# Editing a nanobody against a bacterial RES domain-containing protein

The target is a bacterial RES domain-containing protein.

Target sequence: MDAWRLVKKRYASAPLDPVGARRYGGRWNSKGTDALYAADSISLAALEILVHLHNNDILTHFLLCKLALPDSSIMTLAQEDLPHNWRGDPPPASTQAIGDQWLRANLALALRVPSTVIPQQYNLLINPRHSDFPALLGNLDCEGFHFDPRLAGQ

Starting nanobody: EVQLVESGGGLVQPGGSLRLSCAASGFTFDAVMMGWFRQAPGQEREFVAWIWIGTGSTYYSDSAKGRFTISRDNAKNTVYLQMNSLKPEDTGVYFCAKMEAVPSTQTLRISWGQGTQVTVSS

Modelled complex:
């Protein structure tokens, strides 16, 4: 399947760098754990970044990267198994602990995890330490992306 | 069919000890991670400890380090949480959890036990 990652253009030299998630944590990783996030559609990737952007950043240049993930390299987290607080803000320790242990166990290249933005859709938690990750980098396909100016109140 | 049955909870005074057990059945006891979470009323479910059943590798929350020890008995399909130097803030329901890859469906499943109450009160 194809997964999608949207990054600010200033990060174009390393669009799959896990440093942001390692430094700040995410919903499915704690600070200090390497992780990479993508979405299962371009529109979800856009929404996931928009919910955290300042208006001044919406009109800047982005890079949209397509990640070609073999279906055999993807696991799906059963959403019905999650504790009730999984959608909490800030991200709860429970979901971070689940993601941290999946990453440490190195079970697959990617895990489909539910989106808090669109719960019927999936984000992808990608393990940059998995042996299949270098091939993902070698097949990366990126293009320029701009949000519609109306999203910034224009 | 996965079954996780916790036992060993109870009432204890501050500074006391308890040992929780989680008996597990209905899966292969070698390619899974098992652990403990806790939840006080009105609070979020909090990570306590994980153990990788195959290797015995352990992971602890900051609040558990140095006071709690997770261990396994693979012959009995059981994990334990030894809790020492208990504090009132350790009060809550302790849930056994299992994280397992299901290769036939490419699914990561998380199973939860019913929980066992731990109360630390003077």

The structures and binding effects described here all come from computational prediction, not from measurement.

## Round 1: T107Q

Does T107Q, in the binder's CDR3 loop (residues are numbered sequentially along each chain), bring about stronger binding than that of the starting design? No; predicted binding is about the same.

The threonine only grazes target M75, T76 and A78, and the glutamine likewise brushes M75 and T76. The longer polar side chain finds no firm partner, and the starting design remains the incumbent.

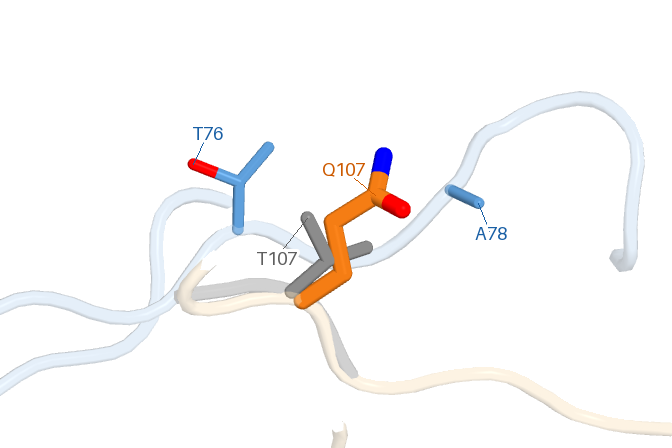
T107Q beside target T76 and A78, with the old side chain in gray, the new one in orange and target residues in blue. Throughout, dashed lines are the polar contacts of just the one model drawn; the text goes by what most predictions agree on, which may be fewer bonds.

## Round 2: A101V and L108Y

Do A101V and L108Y, both in CDR3, confer improved recognition of the target? No; modelled recognition is essentially unaffected.

Valine turns the alanine's glancing contact with target M75 and L107 into packing. Binder L108 nestles among target M75, L77, W102 and L111, with backbone-to-backbone hydrogen bonds to T76 and A78. Tyrosine gives up M75 but keeps the rest, reaches target I98 and L107, and hydrogen-bonds to Q101.

The pose also shifts, trading contacts elsewhere: binder F37 gains target P83, for example, while binder W50 and M99 lose target Q101. Gains and losses may cancel. Neither edit is kept.

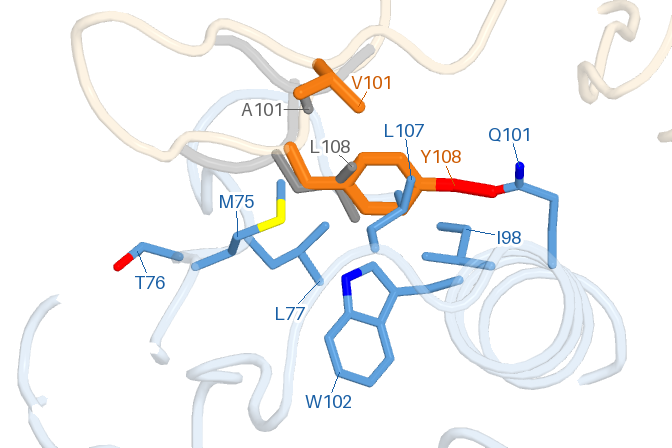
L108Y and A101V with target M75, T76, L77, I98, Q101, W102 and L107.

## Round 3: I110R

Is the I110R variant worth synthesizing if the goal is tighter binding? No, it is predicted to bind far worse.

In CDR3, I110 rests against target L77, D81 and I98, and its backbone hydrogen-bonds to D81. The variant cannot be placed reliably, so its contacts are unknown. A long, charged arginine plausibly fits badly beside the hydrophobic L77 and I98. The incumbent stands.

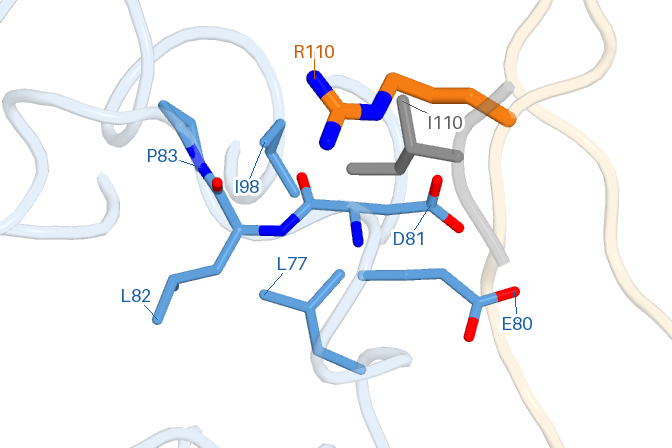
I110R with target L77, E80, D81, L82, P83 and I98.

## Round 4: L108M and I110H

What do the CDR3 edits L108M and I110H do to the binder's affinity for the target? They lower predicted affinity sharply.

The original residues together cover a hydrophobic patch that includes target M75, L77, I98 and W102. With a flexible methionine and a polar histidine, no dependable binding arrangement emerges. Round 3 casts suspicion on I110H, but the two effects cannot be separated. Both edits are dropped.

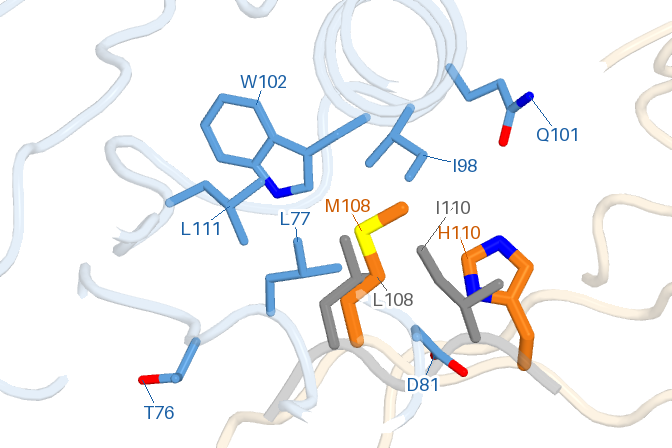
L108M and I110H with target T76, L77, D81, I98, Q101, W102 and L111.

## Round 5: A101D

Does A101D, in CDR3, bring about stronger binding than that of the incumbent? No, computed binding weakens greatly.

The alanine lies just within reach of target M75 and L107, and the aspartate variant has no convincing pose. Since valine is accommodated here in round 2, alongside L108Y, the likelier problem is charge next to nonpolar side chains rather than size. Alanine stays.

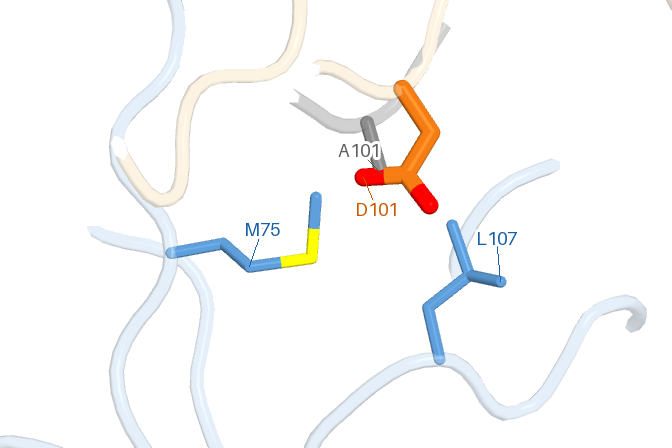
A101D beside target M75 and L107.

## Round 6: R109L and I110E

Do R109L and I110E, neighbors in CDR3, confer improved recognition of the target? No, predicted recognition is far worse.

Binder R109 lies against target A78 and forms salt bridges with E80 and D81. Leucine cannot make those bridges, while glutamate at 110 would bring a negative charge near target D81 and the hydrophobic L77 and I98. Either could be harmful, but the variant's placement is too uncertain to tell. Neither is carried forward.

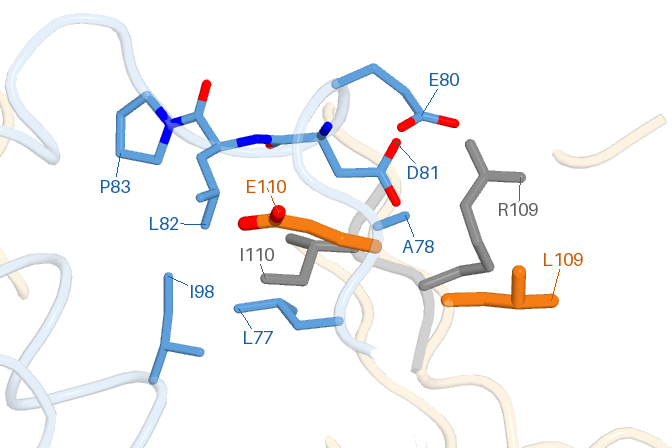
I110E and R109L, laid onto the earlier design's pose, with target L77, A78, E80, D81, L82, P83 and I98.

## Round 7: Y59D

Is Y59D, in CDR2, worth making for tighter binding? Probably not; predicted binding looks unchanged.

The tyrosine leans on target Q101 and R104, whereas aspartate makes a hydrogen bond to Q101. Trading aromatic packing for a polar contact appears to be an even exchange, and the incumbent keeps Y59.

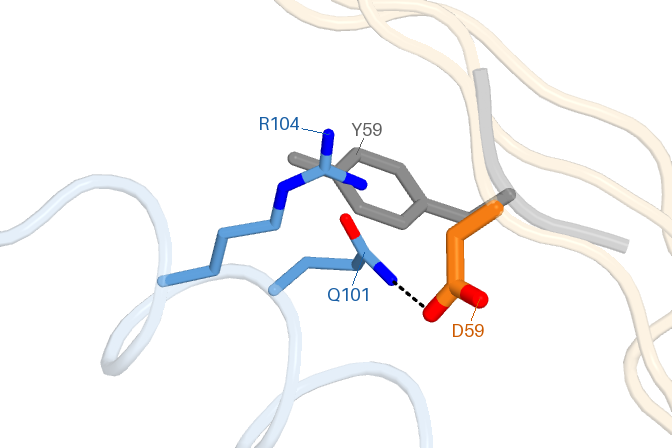
Y59D beside target Q101 and R104.

## Round 8: W52E

What does W52E, in CDR2, do to affinity for the target? It raises predicted affinity.

The tryptophan sits against target A105, while the glutamate has no lasting target contact. Elsewhere, binder M99 gains packing with target I98. These contacts do not fully explain the gain, though shedding a bulky ring may help the binder settle against the target's helix. The W52E design becomes the incumbent.

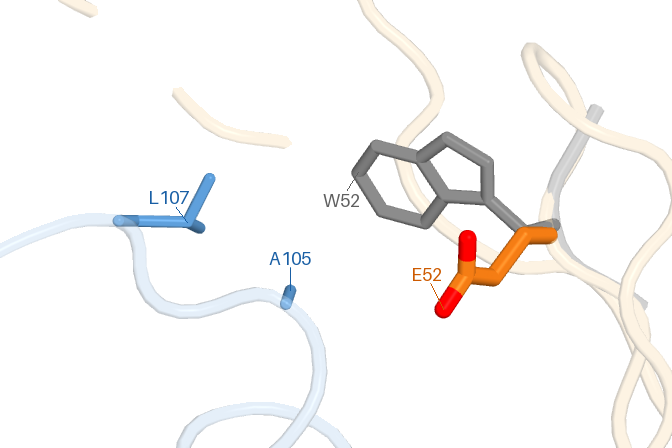
W52E with target A105 and L107.

## Round 9: Y59G and L108F

Do Y59G in CDR2 and L108F in CDR3 bring about stronger binding than that of the incumbent? No, modelled binding becomes much weaker.

No trustworthy pose is found. Glycine removes the side chain that meets target Q101 and R104 and may loosen the backbone, while phenylalanine could crowd the patch around target L77 and W102. Yet earlier variants tolerate aspartate at binder position 59 and a ring at 108, so the cause remains open. Both edits are discarded.

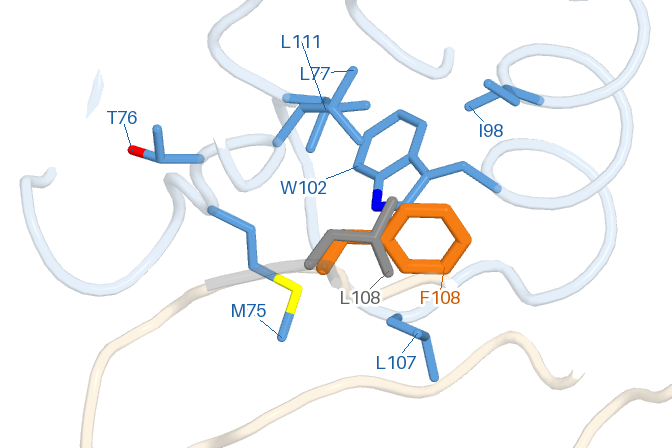
L108F with target M75, T76, L77, I98, W102, L107 and L111.

## Round 10: L108V

Does L108V confer improved recognition of the target? No; computed recognition stays about level.

The shorter CDR3 side chain loses target W102 but still meets M75, L77 and L111, and the backbone bonds to T76 and A78 persist. That pairing and a modest hydrophobic side chain seem sufficient here. The incumbent retains L108.

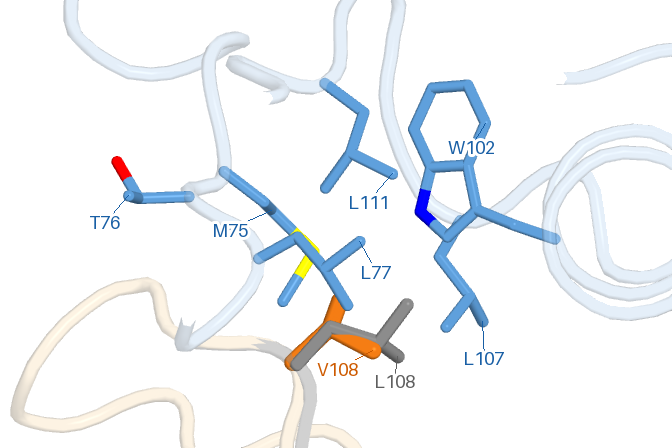
L108V with target M75, T76, L77, W102, L107 and L111.

## Round 11: T107L

Is the T107L variant worth synthesizing for tighter binding? Probably not; binding is expected to stay much the same.

Leucine packs against target T76 and A78, which the threonine only skims, but the closer contact brings no clear benefit. Together with round 1, this suggests that the side chain at this CDR3 position matters little. T107 stays.

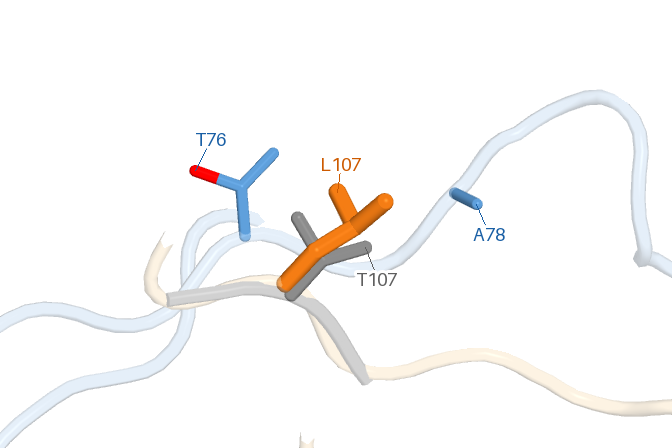
T107L beside target T76 and A78.

## Round 12: R109K

What does R109K, in CDR3, do to the binder's affinity? It lowers predicted affinity.

In the incumbent, the arginine packs against target A78 and D81 and forms a salt bridge with D81. Lysine preserves the bridge but loses the packing. Positive charge alone therefore seems insufficient, perhaps because arginine's broad, flat tip also fits the surface. R109 is retained.

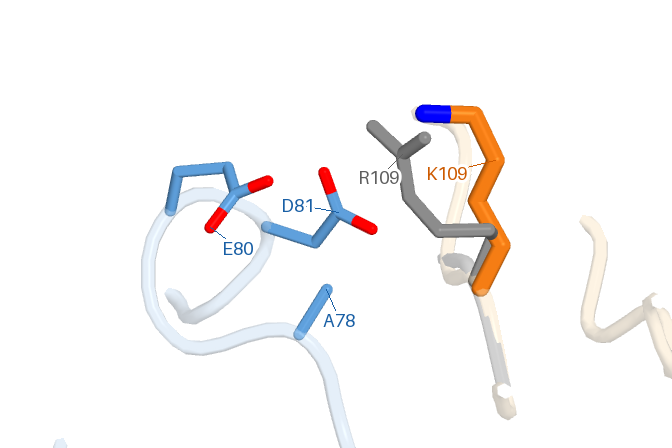
R109K with target A78, E80 and D81.

## Round 13: V32I and Q106R

Do V32I in CDR1 and Q106R in CDR3 bring about stronger binding than that of the incumbent? Yes, stronger binding is predicted.

Isoleucine contacts target L107, as valine does. Arginine keeps the backbone pairing with target T76 but loses the glutamine's hydrogen bonds to the backbone of D71 and I74. Binder F37 also parts from target A97.

The contacts do not account for the improvement. A larger hydrophobic side chain against target L107 or a positive charge near D71 might help, but neither edit is tested alone. Both join W52E in the new incumbent.

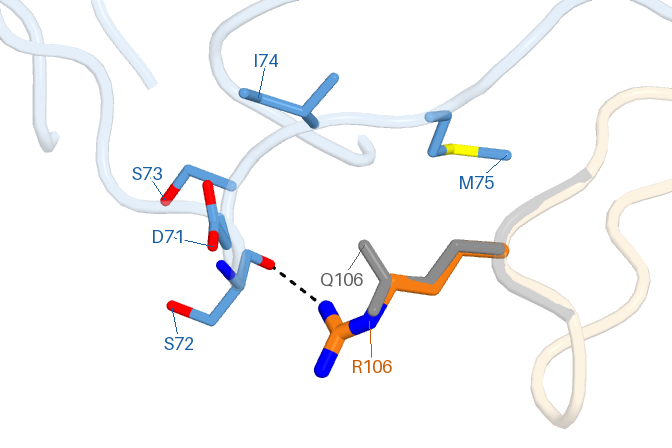
Q106R with target D71, S72, S73, I74 and M75.

## Round 14: R109S

Does R109S confer improved recognition of the target? No, modelled recognition worsens greatly.

Serine scarcely reaches target A78 and D81, so both the packing and the salt bridge disappear. Its CDR3 neighbor I110 also loses its backbone hydrogen bond to D81, and a new bond from binder Y59 to target R104 does not compensate. The arginine probably helps hold this part of the loop in place, and it stays.

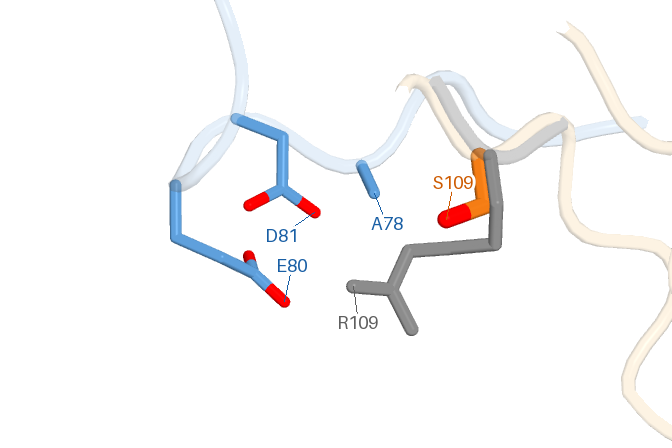
R109S with target A78, E80 and D81.

## Round 15: M33A

Is M33A, in CDR1, worth making if the goal is tighter binding? Yes, likely so: predicted binding is far stronger.

Alanine still touches target Q101, as methionine does, but the surroundings rearrange. Binder W50 gains a hydrogen bond to the backbone of target A97, and binder E52 gains one to Q101, while binder Y59 loses its packing with Q101. The smaller side chain plausibly makes room for these polar contacts. M33A is kept.

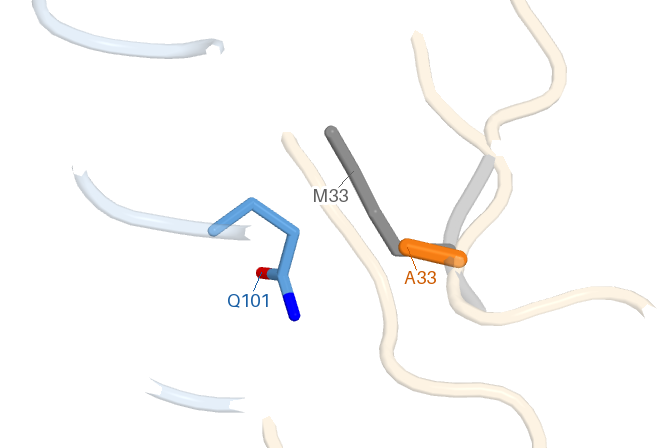
M33A beside target Q101.

## The final design

The best design carries V32I, M33A, W52E and Q106R. It is predicted to bind far better than the starting nanobody, and its interface is modelled with confidence.

Final sequence: EVQLVESGGGLVQPGGSLRLSCAASGFTFDAIAMGWFRQAPGQEREFVAWIEIGTGSTYYSDSAKGRFTISRDNAKNTVYLQMNSLKPEDTGVYFCAKMEAVPSTRTLRISWGQGTQVTVSS

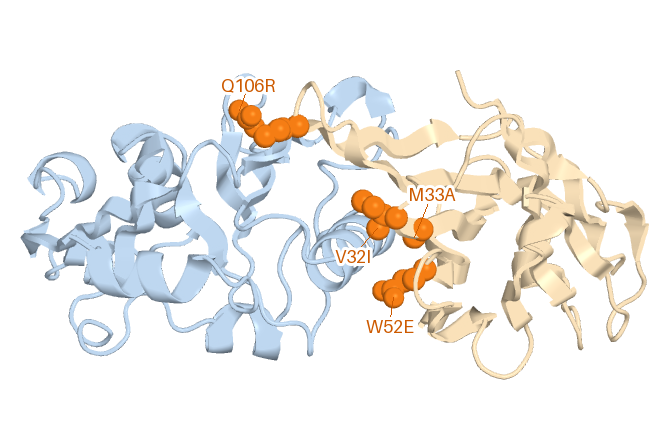
The whole final complex, with the target in pale blue, the binder in pale orange and side chains that differ from the start as orange spheres.

## What does this target want from a binder?

The predictions favor a CDR3 that pairs its backbone with target T76 and A78 through binder positions 106 and 108. Position 108 suits a side chain that covers the hydrophobic patch around target L77, with leucine and valine about equal. Target D81 is held by binder R109, I110 and W112. Arginine is preferred at 109, where even lysine falls short, and isoleucine at 110, although only polar or charged replacements are tried there.

Along the target helix bearing A97, Q101 and R104, the predictions favor less bulk at two binder positions: alanine at 33 and glutamate at 52. In the final model, E52 hydrogen-bonds to Q101 and forms a salt bridge with R104, while binder F37, F47, W50, Y59 and M99 supply packing. Binder I32 and R106 are favored as a pair.

The predictions argue against a negative charge at binder position 101, polar or charged residues at 110, loss of arginine at 109, and Y59G combined with L108F. Extra packing at binder position 107 offers no computed advantage.